Designing a minibinder against a septum formation-related domain

A phenylalanine on one of the target's helices marked this site, with a strand alongside it and a loop rich in backbone hydrogen-bonding groups nearby. The target was the Septum formation-related domain-containing protein from [Leptolyngbya] sp. PCC 7376, and the binder was a 65-residue minibinder. All complexes were modeled, and every binding outcome was a prediction drawn from those models rather than a measurement.

Target sequence: MKFRLVIFIISLIGFGVYNHFTSARRDGSGDIVSEGQIGSFEIKQGDCFNNTDFSNLTTLPAVPCAEPHDNEVYAVFDIPLSTYESDDETFRLAVEACTERFDNFVGRTYEDSKLDILTLYPTLATWEEGDRGIVCAVFDVDGEKLMGTAEGLGI

Starting binder: MVIVLMSKKHREKAYEIVSEFLDELEDLDDDPRAVVIYSNDDSIEVYVYNDDGTYKVYEVKLDDE

Predicted starting complex, target first:
Amino acid sequence: MKFRLVIFIISLIGFGVYNHFTSARRDGSGDIVSEGQIGSFEIKQGDCFNNTDFSNLTTLPAVPCAEPHDNEVYAVFDIPLSTYESDDETFRLAVEACTERFDNFVGRTYEDSKLDILTLYPTLATWEEGDRGIVCAVFDVDGEKLMGTAEGLGI
Amino acid sequence: MVIVLMSKKHREKAYEIVSEFLDELEDLDDDPRAVVIYSNDDSIEVYVYNDDGTYKVYEVKLDDE
């Protein structure tokens, strides 16, 4: 009896209460000041977040950048396309756009850096719903945590 | 949305493989809700998501020719 009750309580509390209390919080400047989930379409330049498994893509675990984190967002902008022509073209354009912005952010060439690039961009399905966003983030190639900003770090 | 995490080690080869895969996926008239493209030193994994949140995982091994 105790075993089943514990599992049931954890599931109910985890499902409902977890979602309510785990949303990230921003200050008046828009900076993440307490860890929690943010919507994948609510990401802003300068946000820091941790990796998640790929079972749920609608939210990401955001943290203050002063805390250890996996990823730091260095650019957010609209993809410069008026029409969606192909998946491949969209893929290449988005990845190249993030790569072009890397060197100036980090202060080191992409090829020589310890950091790599995470890119988010629209599918055709989300494009048809109005999604135009590209998100560029840096992470450590060896999976080490970052702390603070990588801007101008030259690593 | 699409998420791309591609390793530097095989970047140009991985790009080429992913481009070919995306063309094949598009030819199947499969318009996925989301895609995750993840590469490491040994392989590329592509997660293709349906509207209901179920997904398939495709894997391609990266081999040195």

That phenylalanine, the target's F91, lay against the binder's V4, M6, Y15, V18, L22 and I37. The binder's first strand paired with the target strand at T119 and Y121, and its K8 reached the target loop that followed Y110. Each variant was built on and compared with the current lead, initially this starting design. All mutations were in the binder.

The first variant, K8L, S19G, D31E and R33E, was predicted to be severely damaging. No reliable bound arrangement emerged, so only the old contacts offered clues. The binder's K8 had donated hydrogen bonds to the backbone of target Y110, S113 and L115, which a leucine side chain cannot do. Glycine removed the hydroxyl that had bonded to target D88 and R92, and R33E put an acid where there had been a salt bridge to target E129. Any of these could have contributed.

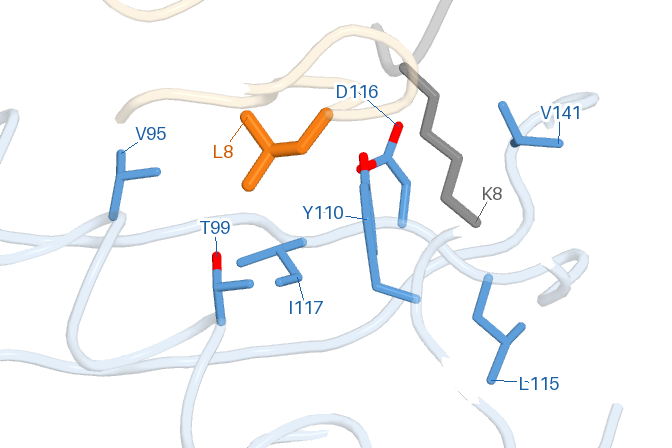
K8L near target Y110, L115 and D116, with the old side chain in gray, the new one in orange and target residues in blue. Throughout, dashed lines are the polar contacts of just the one model drawn; the text follows the consensus of the predictions, so the two can differ.

M6F, K8E and E26L together were computed to be highly unfavorable, and the binder again could not be placed with confidence. A glutamate at position 8 would probably be repelled by the backbone carbonyls that had accepted the lysine. The variant also enlarged the residue lying against target F91 and gave up the binder's E26 hydrogen bond to the backbone of target D87.

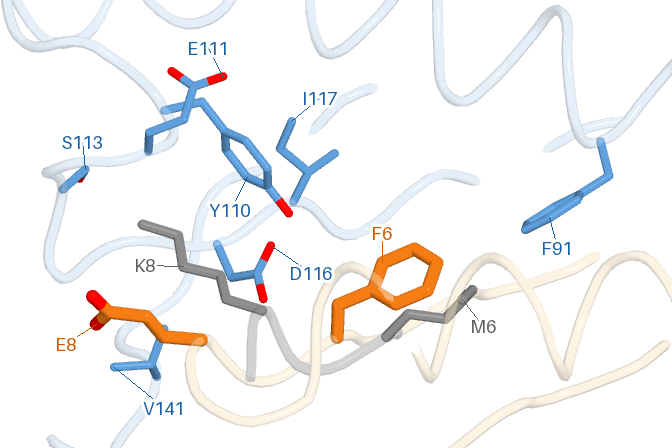
K8E and M6F with target F91, Y110, S113 and D116.

For V2N, S7Y and R33L, the predicted effect was strongly negative, and the docking was uncertain. The binder's V2 had paired with target Y121 and rested against it and T123. Asparagine is more polar and a poorer strand former, so it may have loosened that pairing. Leucine at 33 could not have kept the salt bridge to target E129, while position 7 had only grazed the target.

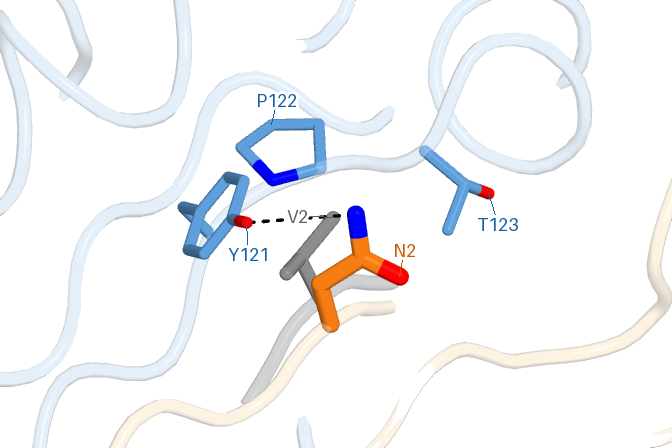
V2N beside target Y121, P122 and T123.

The combination M1L, L5R and Y15L was predicted to be beneficial, and it became the current lead. The binder's L1 left target S40, F41 and L57 but stayed on L120 and gained a backbone hydrogen bond to T123. Its R5 still lay on target L118 and now reached F139, as arginine's long aliphatic stem allows. The smaller binder L15 kept its contact with target F91. Firmer anchoring of the first strand was a plausible explanation, though no single mutation could be credited.

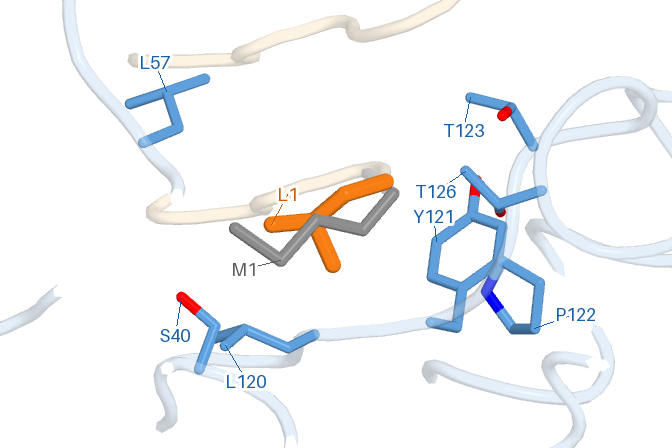
M1L among target S40, L57, L120 and T123.

L1M, R5W and R11E were predicted to be very harmful. Methionine returned to target S40 and F41 but lost the backbone bond to T123, and tryptophan spread onto target N51 and F54. The binder's R11 had bonded to target T99 and lain against Y110, whereas the shorter glutamate only brushed Y110. The binder's M6 and I37 also left target F91. The extra aromatic surface evidently did not make up for these changes.

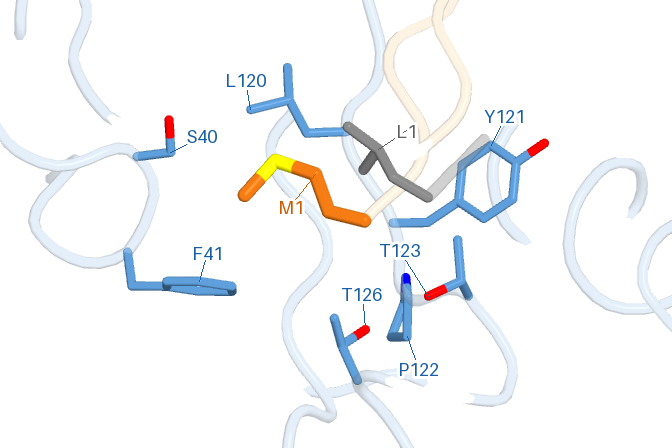
L1M with target S40, F41, L120 and T123.

V4S, P32I, A34V and K61E were computed to be unfavorable. Serine preserved the backbone pairing with target T119 but lost valine's contact with F91, suggesting that the strand needed a hydrophobic side chain here as well as its hydrogen bonds. Valine at 34 gained contact with target L57, while positions 32 and 61 stayed marginal to the interface or outside it.

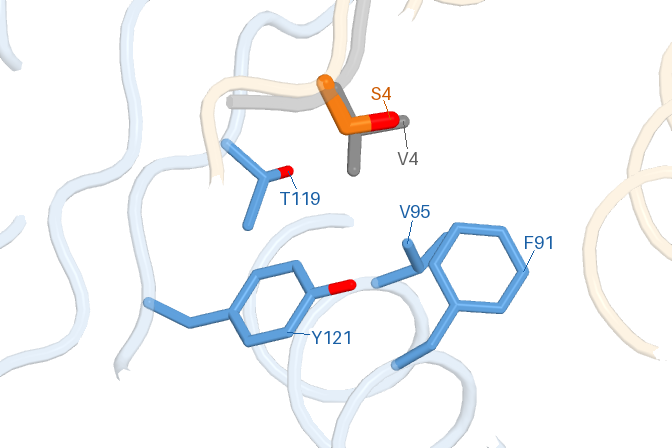
V4S near target F91, V95, T119 and Y121.

The next variant carried S7N, R11Y, R33K and A34D and was predicted to be advantageous, so it replaced the current lead. The binder's Y11 laid its ring against target V95, T99 and Y110 and bonded to T99, keeping arginine's polar link while covering more nonpolar surface. Lysine at 33 retained the salt bridge to target E129 and added contact with T126, aspartate at 34 met target L57, and asparagine at 7 remained peripheral. The binder's M6 also moved from target F91 to V95 and paired with the backbone of I117. Tyrosine was an attractive explanation, but it was not tested alone.

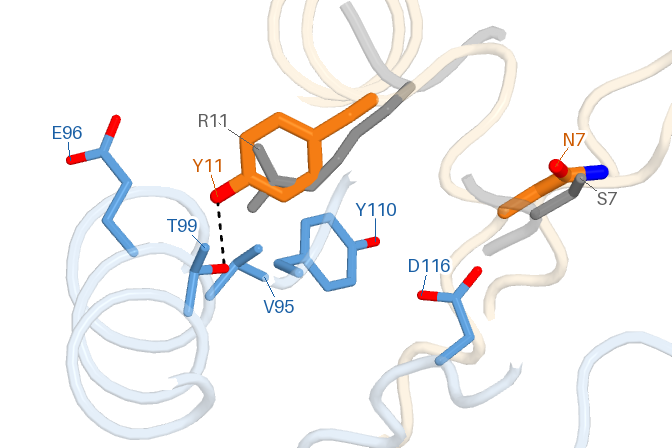
R11Y and S7N with target V95, T99, Y110 and D116.

With N7D, K8Q, L15F and D34E, the predicted effect was sharply negative. Glutamine still bonded to the backbone of target Y110 and S113, but it lost L115 and V141. It also lacked lysine's charge, just as N7D placed an acid near target D116. Phenylalanine at 15 extended to target R92 and E96, and glutamate at 34 stayed on target L57. The result was consistent with the loop preferring a positively charged donor.

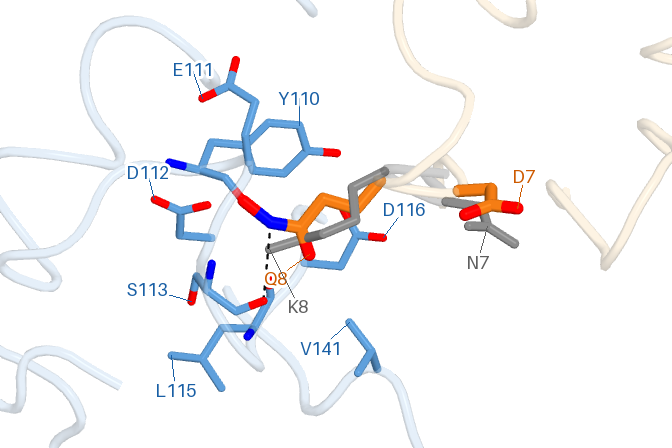
K8Q and N7D beside target Y110, S113, L115 and D116.

L1M, Y11P, E26D and K33R were predicted to be highly deleterious. Proline lost all of tyrosine's contacts with target V95, T99 and Y110, and may have strained the binder helix too. Methionine gave up target L57, Y121 and the backbone bond to T123. The conservative mutations at 26 and 33 kept their bonds to target D87 and E129, respectively, making positions 1 and 11 the likelier causes.

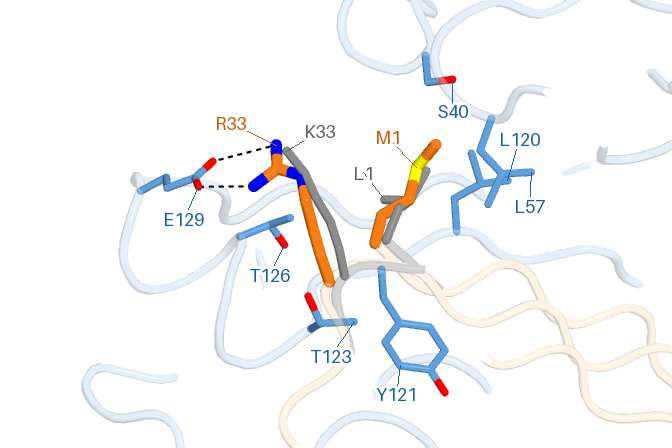
L1M and K33R with target S40, L120, T123 and E129.

A variant combining L1Y, Y11N, S19N and V35H was computed to be very unfavorable, and the binder shifted on the target. Tyrosine at 1 bonded to the backbone of target L57 while the bond to T123 disappeared. Asparagine at 11 made no lasting contact, presumably being too short to reach target T99. Asparagine at 19 lost serine's bond to target R92, and histidine at 35 only skimmed the surface.

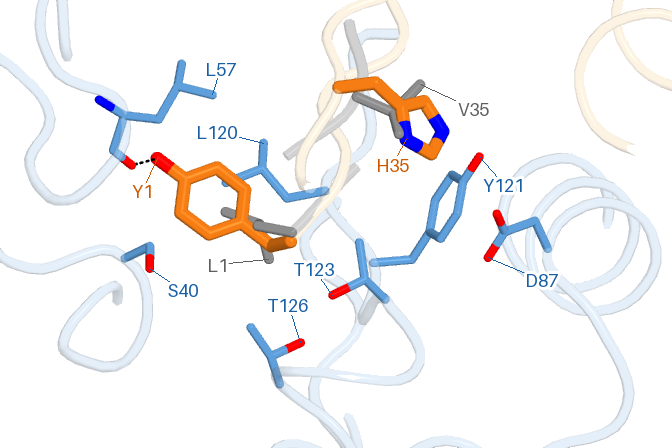
L1Y and V35H near target S40, L57, D87 and T123.

M6K, D31M, I37L and Y49W were predicted to be severely harmful, and the models settled on no convincing complex. The binder's M6 had rested on target V95, where lysine would bring a charge to a nonpolar surface. Positions 31 and 49 had touched target L124 and S55, respectively. The binder's I37 no longer had a consistent target contact, so any effect of leucine there may have been on the fold.

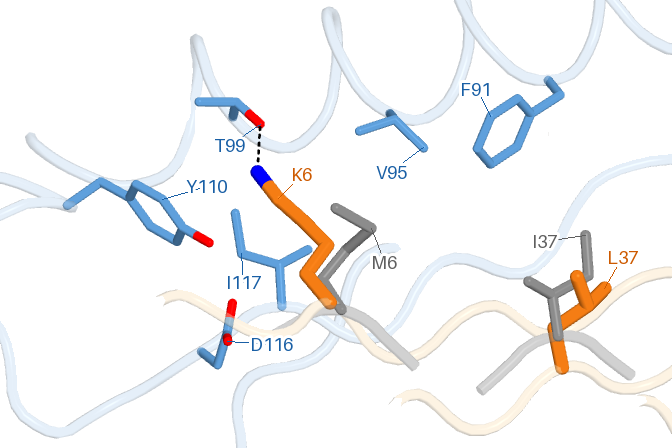
M6K and I37L with target F91, V95 and I117.

V2L, R5Q, K8F and A14L were predicted to be strongly damaging. With no trustworthy placement, the cause remained open. Phenylalanine at 8 could not have donated lysine's hydrogen bonds to the target loop, although glutamine at 5 might also have fallen short of target F139. The leucines added bulk near target Y121 and F91.

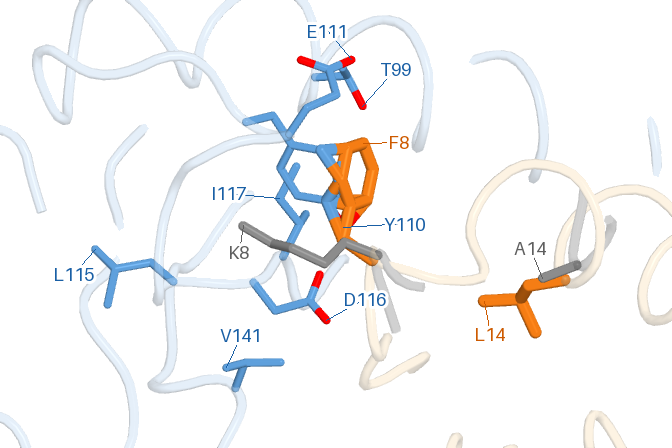
K8F and A14L near target Y110, L115, D116 and V141.

The predicted effect of L1W, R5I, Y11F and Y49D was heavily negative. Tryptophan reached a broad patch including target G39, S40, T58, T59 and L60, but the backbone bond to T123 was lost and the binder moved. Phenylalanine at 11 kept target V95 and Y110 but, lacking a hydroxyl, lost T99. Isoleucine at 5 preserved arginine's packing partners, and aspartate at 49 traded target S55 for L57. Both the bulky terminus and the missing hydroxyl were reasonable suspects.

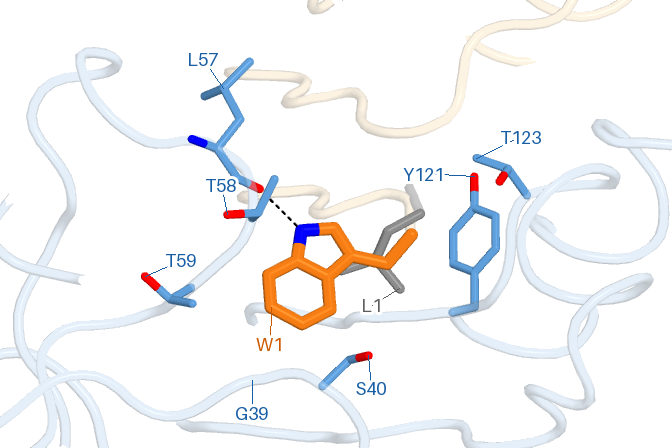
L1W among target G39, S40, L57, T58 and T59.

I3M, V4K and D34M were computed to be highly unfavorable and yielded no dependable bound model. The binder's V4 had sat against target F91 and V95, so lysine probably forced a charge into a hydrophobic contact. The flexible methionines may also have fitted less well, at 3 against target F54, L57, L118 and L120, and at 34 against target L57.

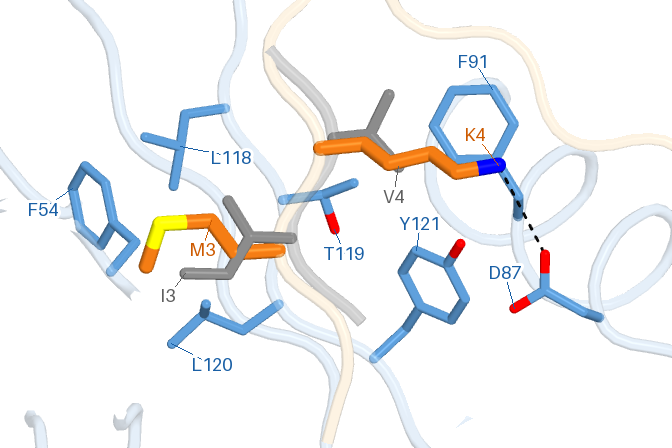
V4K and I3M with target F54, F91, L118 and L120.

E16R, D34F, Y49F and Y55R were predicted to be neutral, and they were not carried forward. Arginine at 16, like the glutamate before it, only grazed target R92. Both new phenylalanines lay on target L57, with the one at 34 also reaching T58. Arginine at 55 lost tyrosine's contact with target L5, near the N-terminus. These outlying positions seemed permissive, although gains and losses might have canceled.

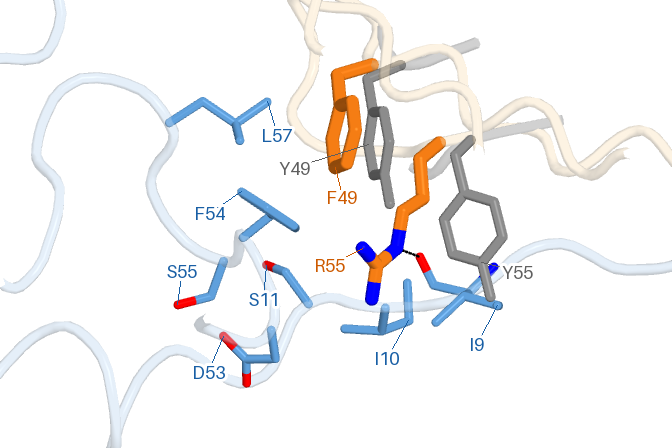
Y55R and Y49F near target I10, F54, S55 and L57.

I3L, E16D, D30I and N50M were predicted to be helpful and were adopted. Leucine at 3 kept isoleucine's partners, target F54, L57, L118 and L120, while aspartate at 16 formed a salt bridge with target R92. Positions 30 and 50 stayed clear of the target. The binder's L1 also gained target F41, and its R5 bonded to target N51. The salt bridge and a slightly reseated strand could both have mattered.

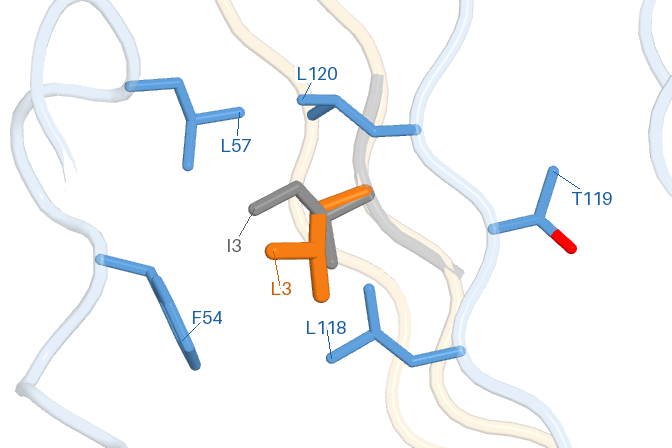
I3L against target F54, L57, L118 and L120.

This variant was the best overall, with a confidently modeled interface and far better predicted binding than the start. It carried M1L, I3L, L5R, S7N, R11Y, Y15L, E16D, D30I, R33K, A34D and N50M.

Final binder: LVLVRMNKKHYEKALDIVSEFLDELEDLDIDPKDVVIYSNDDSIEVYVYMDDGTYKVYEVKLDDE

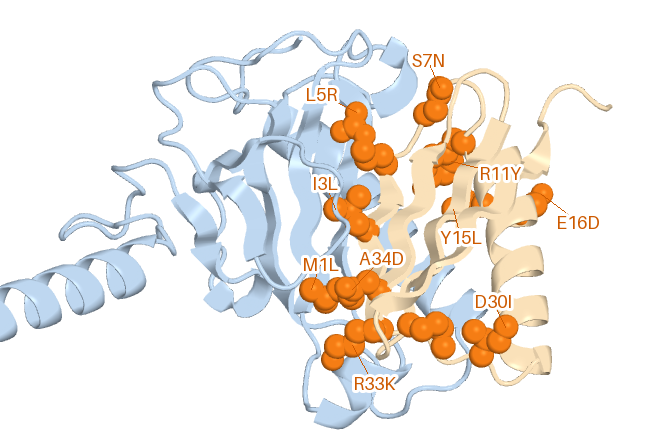
The final complex, with the target in pale blue, the binder in pale orange and side chains that differ from the start as orange spheres.

Although mutations were always tested in groups, the predictions favored a consistent pattern. The binder's first strand paired with target I117, T119 and Y121. Leucines at binder positions 1 and 3 covered the patch around target L57 and L120, and an arginine at 5 spanned target L118, F139 and N51. Target F91 and V95 were best served by medium-sized hydrophobic side chains, supplied by the binder's V4, M6, L15, V18 and L22. The target loop after Y110 favored lysine at binder position 8, and target T99 and Y110 favored a long side chain able to both pack and hydrogen-bond, best met by tyrosine at 11. The binder's D16 and S19 offered polar partners to target R92.

The predictions argued against replacing the binder's K8, dropping its bond to target T99, putting polar or charged residues at its positions 2, 4 or 6, or using methionine or an aromatic at position 1, where touching more of the target did not bring better predicted binding.